Reading an antibody interface with O46895, variant by variant

The starting design was an antibody Fv, a pair of heavy and light variable domains, and it had no reliably predicted way of sitting on its target, the protein with UniProt accession O46895. Nothing was measured in a lab: a model predicted the structures, and its assessment of each interface decided the outcome.

Target sequence: MGSNKIKNLVQYEIQDFVSLNKMDTKSHDSLNLNVSKKSRYLLHRVLTNQLINNRSGNACTKTRSEVEGGGKKPWKQKGTGNARAGSSNSPLWKGGGVTFGPKPRTFSNKTNKKERLLALTTALYLKSNNTKVINLDNLDFTNLKTRDLVIKCSNLIENYKKDQKILFVAEPTASGLWRYVKNISNVDLIYTTGLDLKKILQAHHIIFTCKALNDVKEVFNEQ

Starting design: VH: EVQLVESGGGLVKPGGSLRLSCAASGFTFDDYYMHWVRQAPGKGLEWVGEIYPSSGYTKYNEKFKSRFTISLDNSKNTLYLQMGSLRAEDTAVYYCARESFTMYNLEPGYYFDSWGQGTTVTVSS VL: DIVMTQSPDSLAVSLGERATISCKASQSVDYYGSSYMNWYQQKPGQPPKLLIYDASNRATGIPARFSGSGSGTDFTLTISSLEPEDFATYYCQQYGIWPYTFGQGTKLEIK

Predicted complex (target, then binder):
């Protein structure tokens, strides 16, 4: 178990998002990130599982609006196993018969949780040179405009290119930030309660809030 | 077009040091594992190690770990191999290579999809 | 370290005929339903060129006369009808376990 991973300390300089011209004095914080010795296998496996799960839910939602006749194919008839019965890439869900016994759910779920955590820490480590930590305590959301957020992001990231994706990782109580991020096509947000491997992998730059960094220390230290 | 151009090879005496460079162009340098692979005269290929530019993460063939260091400069899209305590058996053509793996496309099949032309290191007295 | 052993070390074959090159790994290179094994071609003075990835998948631009097969520890590269440009050295390579290792090479010559 432990021999399949290596723990790495990553240090971050904390920046004040409002000013970005810090008074100095330093602040630093850090994460211990476990890194898989077989990172490529792990990342592929965990991402594939995530995409399969997302397709089952997302395809049903999006396909409904696209199929005008309402002849909602496999995903609509998925009441009992429809996610696997349709034209999906999941023959396991065809006709219900296959569903009855290939693998115990309990075993798969436990392995997936440990693997998901290791994939998340591995991905974060591999992107550590493109990860920053900011302090949002002084940000006034009542007068903030989306354009102001874009400008601050561009100043935070050296040599920023407009086609690069930025991912904020924030504490759940920072819900005001979502209002502005949702309007910027190359910026996305996840909360520490819903860490998302796909979004972390797709991000060119990752920005933690200080509070989010503290939240994930507890989550990642339980590995 | 993807291009990898090695330089810095040459003649060096045993015990000496040399730094090889690999200038990369035509792709997003941060997205790909980069590798060094060598080939001694008349011999097969030998993997030296890898680096991931977005983290500086390295993994070495243990044969070289104490004497060789892989590093990079992202602002110049350049990969380096610092070689120390060189021996006659380190005489080889040194290739840099790009791996097909990216975090944006995790499709299986991880191979060296682009190679430089190589730079020759000769270690002799 | 996984030792990759190719046979033969050299092979002389006439144009238009079939060539078969074997590669054996000292332990399985199969993980998660895939064989982590590639084939490269190398001509003198040139870097290696990918032919086959994951044992059996032809790389983009590689002619249909090249094919790969096998799994676990035993792998084969087949060239169904040799052309003049196919005379080169061929290497198998595993990437399932560090360090990545190559076979010693098989030199394909005109008979």
């Amino acid at each position: 178990m432990g021999s399949n991973k290596i723990k790495n300390l990553v240090q971050y300089e904390i920046q004040d998002f409002v000013s970005l011209n810090k008074m100095d004095t330093k602040s630093h914080d850090s994460l211990n990130l476990n890194v898989s010795k077989k990172s490529r296998y792990l990342l592929h496996r965990v991402l594939t599982n995530q995409l399969i799960n997302n397709r089952s839910g997302n395809a049903c939602t999006k396909t409904r609006s696209e199929v005008e006749g309402g002849g909602k194919k496999p995903w609509k008839q998925k009441g009992t196993g429809n996610a696997r019965a349709g034209s999906s890439n999941s023959p396991l869900w065809k006709g219900g018969g296959v569903t009855f016994g290939p693998k115990p759910r309990t075993f798969s779920n436990k392995t997936n949780k440990k693997e998901r955590l290791l994939a998340l820490t591995t991905a974060l480590y591999l992107k550590s040179n493109n990860t920053k930590v900011i302090n949002l305590d002084n940000l006034d959301f009542t007068n903030l405009k989306t354009r102001d957020l874009v400008i601050k992001c561009s100043n935070l990231i050296e040599n920023y290119k407009k086609d690069q994706k930025i991912l904020f990782v924030a504490e759940p109580t920072a819900s005001g930030l979502w209002r502005y991020v949702k309007n910027i096509s190359n910026v996305d947000l996840i909360y520490t309660t819903g860490l998302d491997l796909k979004k972390i992998l797709q991000a060119h730059h990752i920005i933690f809030t200080c509070k989010a960094l503290n939240d994930v220390k507890e989550v990642f230290n339980e590995q | 077009e993807v291009q990898l151009v090695e330089s810095g090879g040459g003649l060096v005496k045993p015990g000496g040091s040399l730094r090889l460079s690999c200038a990369a162009s035509g792709f997003t340098f941060d997205d790909y594992y980069m590798h060094w692979v060598r080939q001694a005269p008349g011999k097969g290929l030998e993997w030296v190690g890898e680096i991931y530019p977005s983290s500086g993460y390295t993994k070495y063939n243990e044969k070289f770990k104490s004497r060789f260091t892989i590093s990079l400069d992202n602002s110049k899209n350049t990969l380096y191999l610092q070689m120390g305590s060189l021996r006659a058996e380190d005489t080889a053509v040194y290739y840099c290579a790009r791996e097909s793996f990216t975090m944006y496309n995790l499709e299986p099949g991880y191979y060296f999809d682009s190679w430089g032309q190589g730079t020759t290191v000769t270690v002799s007295s | 370290d996984i030792v990759m052993t190719q046979s033969p070390d050299s092979l002389a074959v006439s144009l238009g005929e079939r060539a078969t090159i074997s590669c054996k790994a000292s332990q399985s290179v199969d993980y998660y339903g895939s064989s982590y094994m590639n084939w490269y071609q190398q001509k003198p003075g040139q870097p290696p060129k990918l032919l086959i990835y994951d044992a059996s998948n032809r790389a983009t631009g590689i002619p249909a006369r090249f094919s790969g097969s096998g799994s676990g520890t035993d792998f084969t590269l087949t060239i169904s009808s040799l052309e003049p440009e196919d005379f080169a050295t061929y290497y198998c390579q595993q990437y399932g376990i560090w360090p990545y290792t190559f076979g010693q090479g098989t030199k394909l010559e005109i008979k």

Residues are numbered sequentially along each chain, without an antibody numbering scheme. Those marked heavy or light belong to the binder, and all others to the target. Each variant was built on the current lead, the best design up to that point, and compared with it.

The first variant changed heavy leucine 106 to tyrosine in CDR-H3, the third binding loop of the heavy chain. With the starting pose uncertain, the leucine had no assignable partners. Introduced into the current lead, the edit produced a loss in predicted binding and was dropped. The pose remained uncertain, so contacts could not explain the loss.

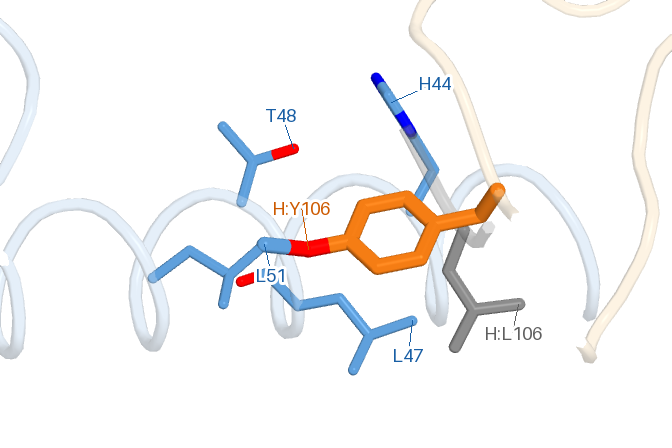
Heavy leucine 106 to tyrosine, with the old side chain in gray, the new one in orange, and target His44, Leu47, Thr48 and Leu51 in blue. The close-ups each come from a single predicted structure, whose polar contacts are dashed; some don't hold up in repeat predictions, and the text doesn't count them.

Next came heavy lysine 59 to aspartate in CDR-H2, where the old contacts were likewise unknown. Against the current lead, predicted binding was far stronger, and this variant took over. The binder now had a credible pose, in which heavy Asp59 just grazed target Lys37. So light a contact suggested an electrostatic reason: replacing a positive charge with a negative one may have relieved repulsion from that lysine.

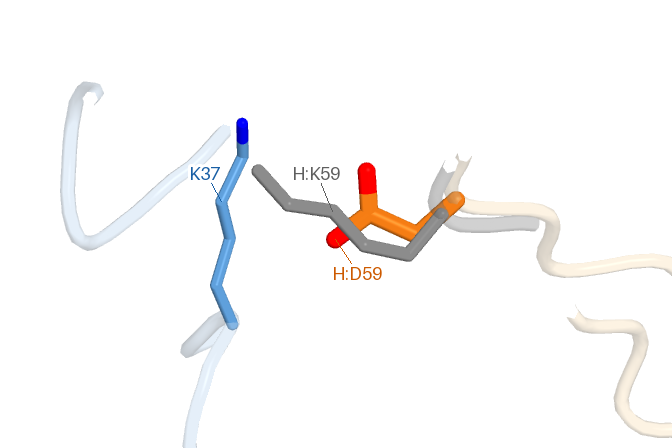
Heavy lysine 59 to aspartate, shown with target Lys37.

The third variant combined heavy tyrosine 57 to phenylalanine in CDR-H2 with light tyrosine 32 to arginine and light glycine 33 to asparagine in CDR-L1. Heavy Tyr57 had rested on target Val35 and Tyr125. Light Tyr32 had lain against Tyr41 and Arg45, hydrogen bonding to the latter, while light Gly33 had no consistent partner. With these edits, binding was predicted to be poorer, and none was kept.

In the shifted pose, heavy Phe57 added Ser39 and Leu126 to its neighbors, and light Asn33 met Lys72. Light Arg32 hydrogen bonded to Asn49 but came close to the similarly charged Lys94. Elsewhere, heavy Glu50 lost its salt bridge to Arg40. The repulsion and the lost bridge may have outweighed the new contacts, though no single edit could be blamed.

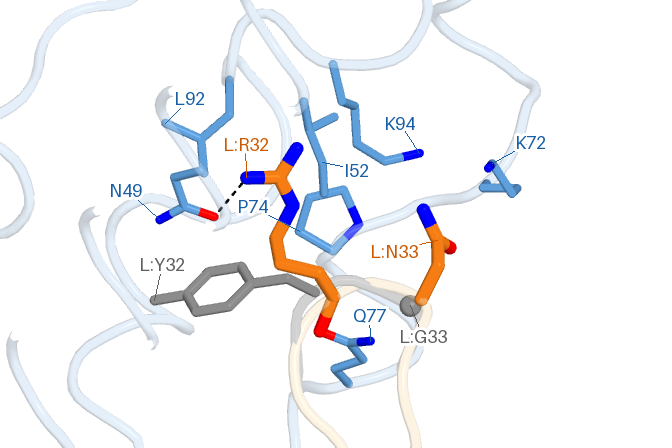
Light tyrosine 32 to arginine and light glycine 33 to asparagine, with target residues including Asn49, Lys72, Gln77 and Lys94.

Heavy glutamate 107 to tryptophan in CDR-H3 was paired with light tryptophan 98 to arginine in CDR-L3. The glutamate had only brushed target Gln77, and the tryptophan Met1 and Lys37. The pair greatly weakened predicted binding and was discarded. No dependable pose remained. An arginine near Lys37 could have been repelled, or the added bulk could have disturbed CDR-H3.

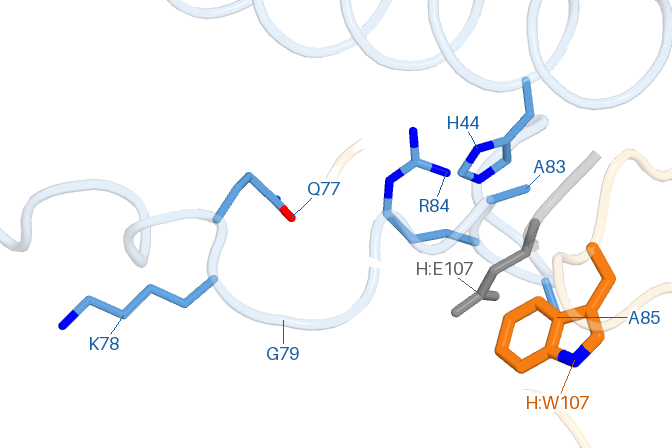
Heavy glutamate 107 to tryptophan, with target residues including His44, Gln77, Lys78 and Arg84.

Heavy tyrosine 110 to phenylalanine removed the hydroxyl from a CDR-H3 ring that lay against target Arg40. The prediction marked this edit as strongly affinity-reducing, so the tyrosine stayed. The binder could no longer be placed with confidence. The hydroxyl may have supported the polar surroundings of Arg40 or the loop's own shape, but the packing contact alone did not explain so large an effect.

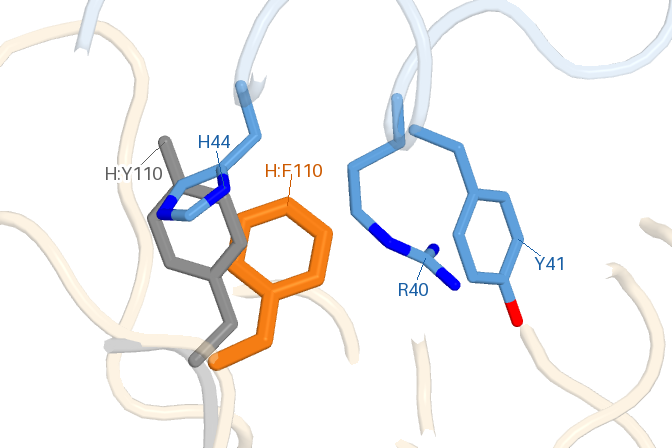
Heavy tyrosine 110 to phenylalanine, beside target Arg40, Tyr41 and His44.

Heavy serine 55 to asparagine altered a CDR-H2 residue nestled against target Tyr125 and Leu126. In short, much worse binding was expected, and the current lead stood. The pose became uncertain, perhaps because a space that suited serine could not take the larger amide.

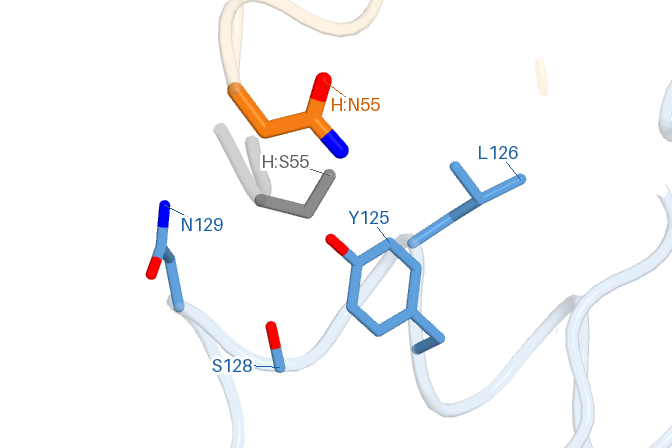
Heavy serine 55 to asparagine, with target Tyr125, Leu126, Ser128 and Asn129.

The seventh variant joined heavy tyrosine 57 to tryptophan, heavy asparagine 105 to aspartate and light isoleucine 97 to aspartate. Heavy Tyr57 had touched target Val35 and Tyr125, heavy Asn105 in CDR-H3 had no lasting contact, and light Ile97 in CDR-L3 had leaned on Met1. Introduced together, the edits produced a gain in predicted binding, and all three entered the current lead.

The pose moved, and heavy Trp57 spread across Ile6, Val35, Lys37, Tyr125 and Leu126. Light Asp97 formed a salt bridge with Lys38, heavy Ser54 gained a hydrogen bond to Asn130, and heavy Asp105 still had no steady partner. The broader ring plausibly covered a largely hydrophobic patch better while the added acid complemented a basic stretch, but their contributions were not separated.

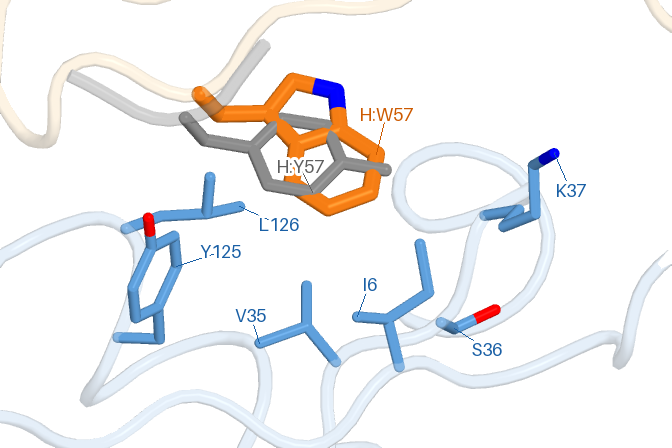
Heavy tyrosine 57 to tryptophan, among target Ile6, Val35, Ser36, Lys37, Tyr125 and Leu126.

Two CDR-H3 edits followed, heavy methionine 103 to isoleucine and heavy leucine 106 to threonine. The methionine had sat among target Leu126, Lys127 and Leu201, while the leucine skimmed His44 and Leu47. Compared with the current lead, modelled binding was far weaker, and both edits were left behind. There was no trustworthy pose to inspect. Both new side chains branch next to the backbone, which might have strained the loop at either site.

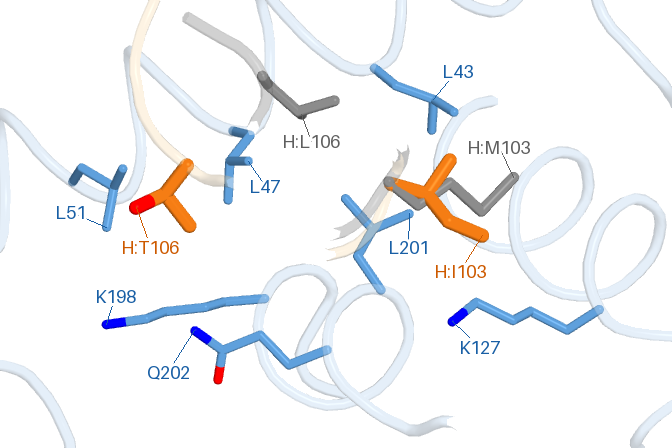
Heavy methionine 103 to isoleucine and heavy leucine 106 to threonine, with target residues including Leu43, Leu47, Lys127 and Leu201.

Heavy proline 53 to tyrosine changed a CDR-H2 residue whose backbone hydrogen bonded to target Asn129. With this edit, binding was expected to be poorer, so the proline was retained. That bond survived and heavy Tyr104 gained contact with Leu201, but the binder shifted, parting heavy Trp57 from Ile6 and Val35 and breaking the bond from heavy Ser54 to Asn130. Proline's rigidity probably helped position its neighbors.

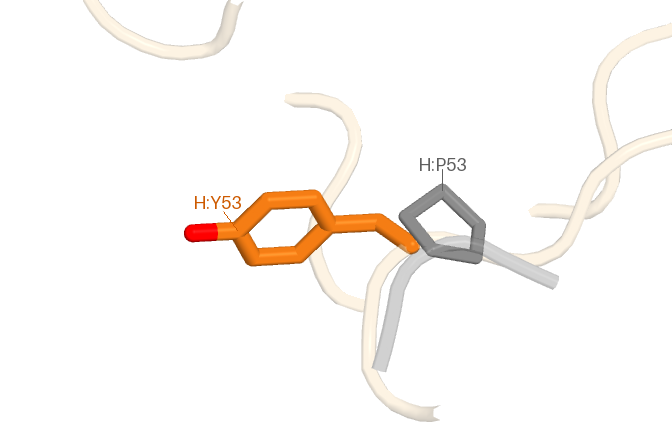
Heavy proline 53 to tyrosine, with no target residue near enough to be drawn.

The adjacent edit was heavy serine 54 to isoleucine. The serine had hydrogen bonded to target Asn129 through its backbone and to Asn130 through its side chain. The edit sharply weakened predicted binding and was not kept. The pose was no longer clear. Isoleucine lacks the hydroxyl, and its bulk may also have kept the two backbones apart.

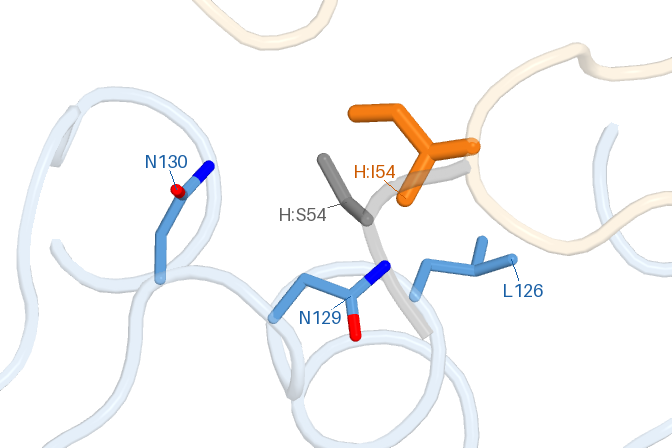
Heavy serine 54 to isoleucine, near target Leu126, Asn129 and Asn130.

Another variant coupled heavy methionine 103 to threonine with heavy tyrosine 104 to leucine in CDR-H3. The methionine had contacted target Leu126, Lys127 and Leu201, and the tyrosine Gln202 and His204. The pair was computed to be roughly affinity-neutral, and the current lead stayed. Heavy Thr103 gave up Leu126 but hydrogen bonded to Lys127 and the backbone of Leu201, while heavy Leu104 kept the tyrosine's partners. Elsewhere, heavy Asp30 gained a bond to Asn130, and heavy Trp57 lost Lys37 and Leu126. New polar contacts may have balanced lost packing.

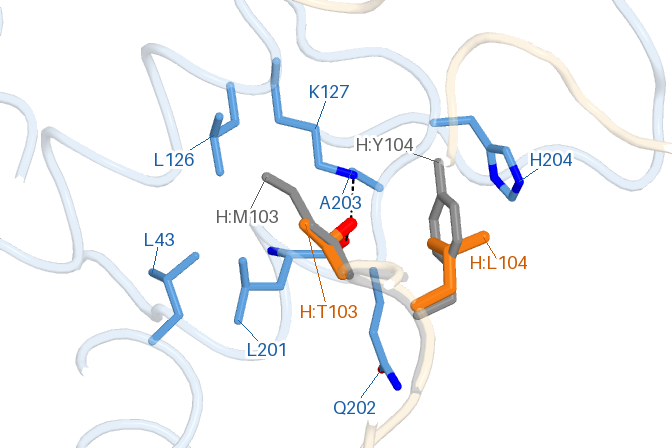
Heavy methionine 103 to threonine and heavy tyrosine 104 to leucine, with target residues including Leu126, Lys127, Leu201, Gln202 and His204.

Heavy methionine 103 to leucine was then tried with light tyrosine 95 to serine in CDR-L3. The methionine still lay against target Leu126, Lys127 and Leu201, whereas the tyrosine had no stable contact. In brief, better binding was predicted, and both edits were carried forward. Heavy Leu103 kept the same partners and the backbone of light Ser95 hydrogen bonded to Tyr41, although heavy Trp57 lost Leu126 as the pose adjusted. Leucine may have fitted more snugly, or the small serine may have let its loop settle against the target.

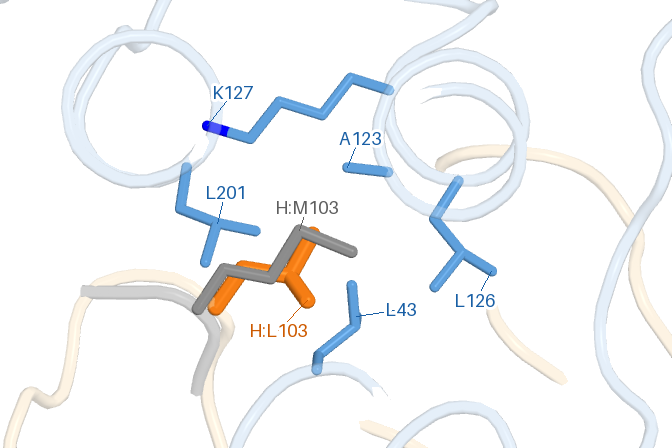
Heavy methionine 103 to leucine, among target Leu43, Ala123, Leu126, Lys127 and Leu201.

Heavy phenylalanine 101 to leucine replaced another CDR-H3 ring that bordered target Arg40. Introduced into the current lead, it produced a large loss in predicted binding and was rejected. No reliable pose emerged. A flat aromatic face can interact favorably with arginine's charged group, and leucine probably could not stand in for it.

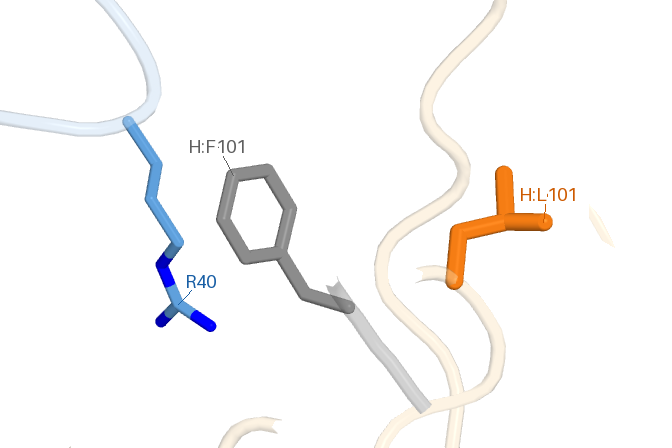
Heavy phenylalanine 101 to leucine, beside target Arg40.

Heavy tyrosine 52 to valine in CDR-H2 was combined with heavy tyrosine 110 to glutamate and light serine 95 to tyrosine. Heavy Tyr52 had rested on target Leu126 and heavy Tyr110 on Arg40, while light Ser95 made its backbone bond to Tyr41. Against the current lead, predicted binding was far weaker, and the set was dropped.

Locally, the contacts looked reasonable: heavy Val52 still touched Leu126, heavy Glu110 formed a salt bridge with Arg40, and light Tyr95 lay against Tyr41 and hydrogen bonded to it. But the pose shifted, and despite some new bonds elsewhere, heavy Tyr33 lost its hydrogen bond to Ser39 and heavy Ser54 lost bonds to Asn129 and Asn130. The new salt bridge apparently could not offset the combined disruption.

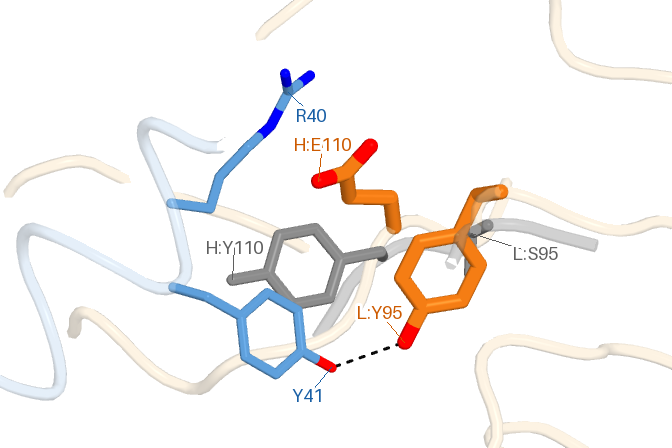
Heavy tyrosine 110 to glutamate and light serine 95 to tyrosine, with target Arg40 and Tyr41.

The best design overall was the twelfth variant, which had a confidently predicted interface and ranked far above the start. It carried heavy tyrosine 57 to tryptophan, heavy lysine 59 to aspartate, heavy methionine 103 to leucine, heavy asparagine 105 to aspartate, light tyrosine 95 to serine and light isoleucine 97 to aspartate.

Final design: VH: EVQLVESGGGLVKPGGSLRLSCAASGFTFDDYYMHWVRQAPGKGLEWVGEIYPSSGWTDYNEKFKSRFTISLDNSKNTLYLQMGSLRAEDTAVYYCARESFTLYDLEPGYYFDSWGQGTTVTVSS VL: DIVMTQSPDSLAVSLGERATISCKASQSVDYYGSSYMNWYQQKPGQPPKLLIYDASNRATGIPARFSGSGSGTDFTLTISSLEPEDFATYYCQQSGDWPYTFGQGTKLEIK

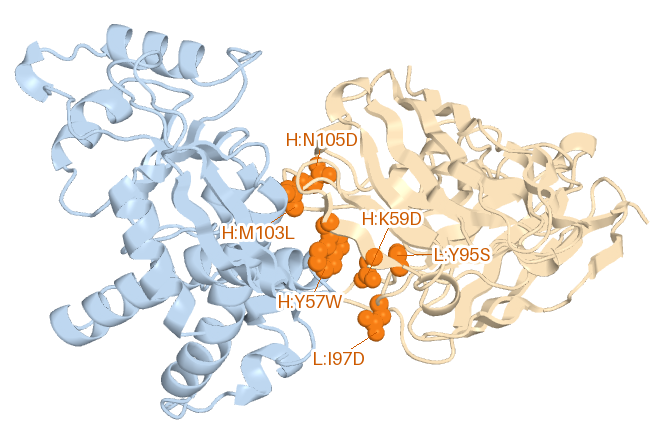
The whole final complex, with the target in pale blue, the binder in pale orange, and side chains that differ from the start as orange spheres.

The predictions favored a binder that met this target's positive charges with acids and aromatic rings. Target Arg40 was held by salt bridges from heavy Glu50 and heavy Glu99 and flanked by heavy Tyr33, heavy Phe101 and heavy Tyr110. Aspartate suited heavy position 59 near Lys37, the only gain traced to a single edit, and light position 97 opposite Lys38. Light Tyr31, light Tyr32 and light Tyr100 lined the target helix from Tyr41 to Asn49. On the more hydrophobic surface around Val35, Tyr125, Leu126 and Leu201, the favored combinations placed tryptophan at heavy 57 and leucine at heavy 103. Beside the target's stretch from Tyr125 to Asn130, the preference was for a rigid proline at heavy 53 and small serines at heavy 54 and 55.

The predictions argued against enlarging those three CDR-H2 residues, placing positive charge near the target's lysines, or trimming heavy Phe101 or heavy Tyr110, even by a hydroxyl. They also favored judging each new contact by what the rest of the interface gave up to make it.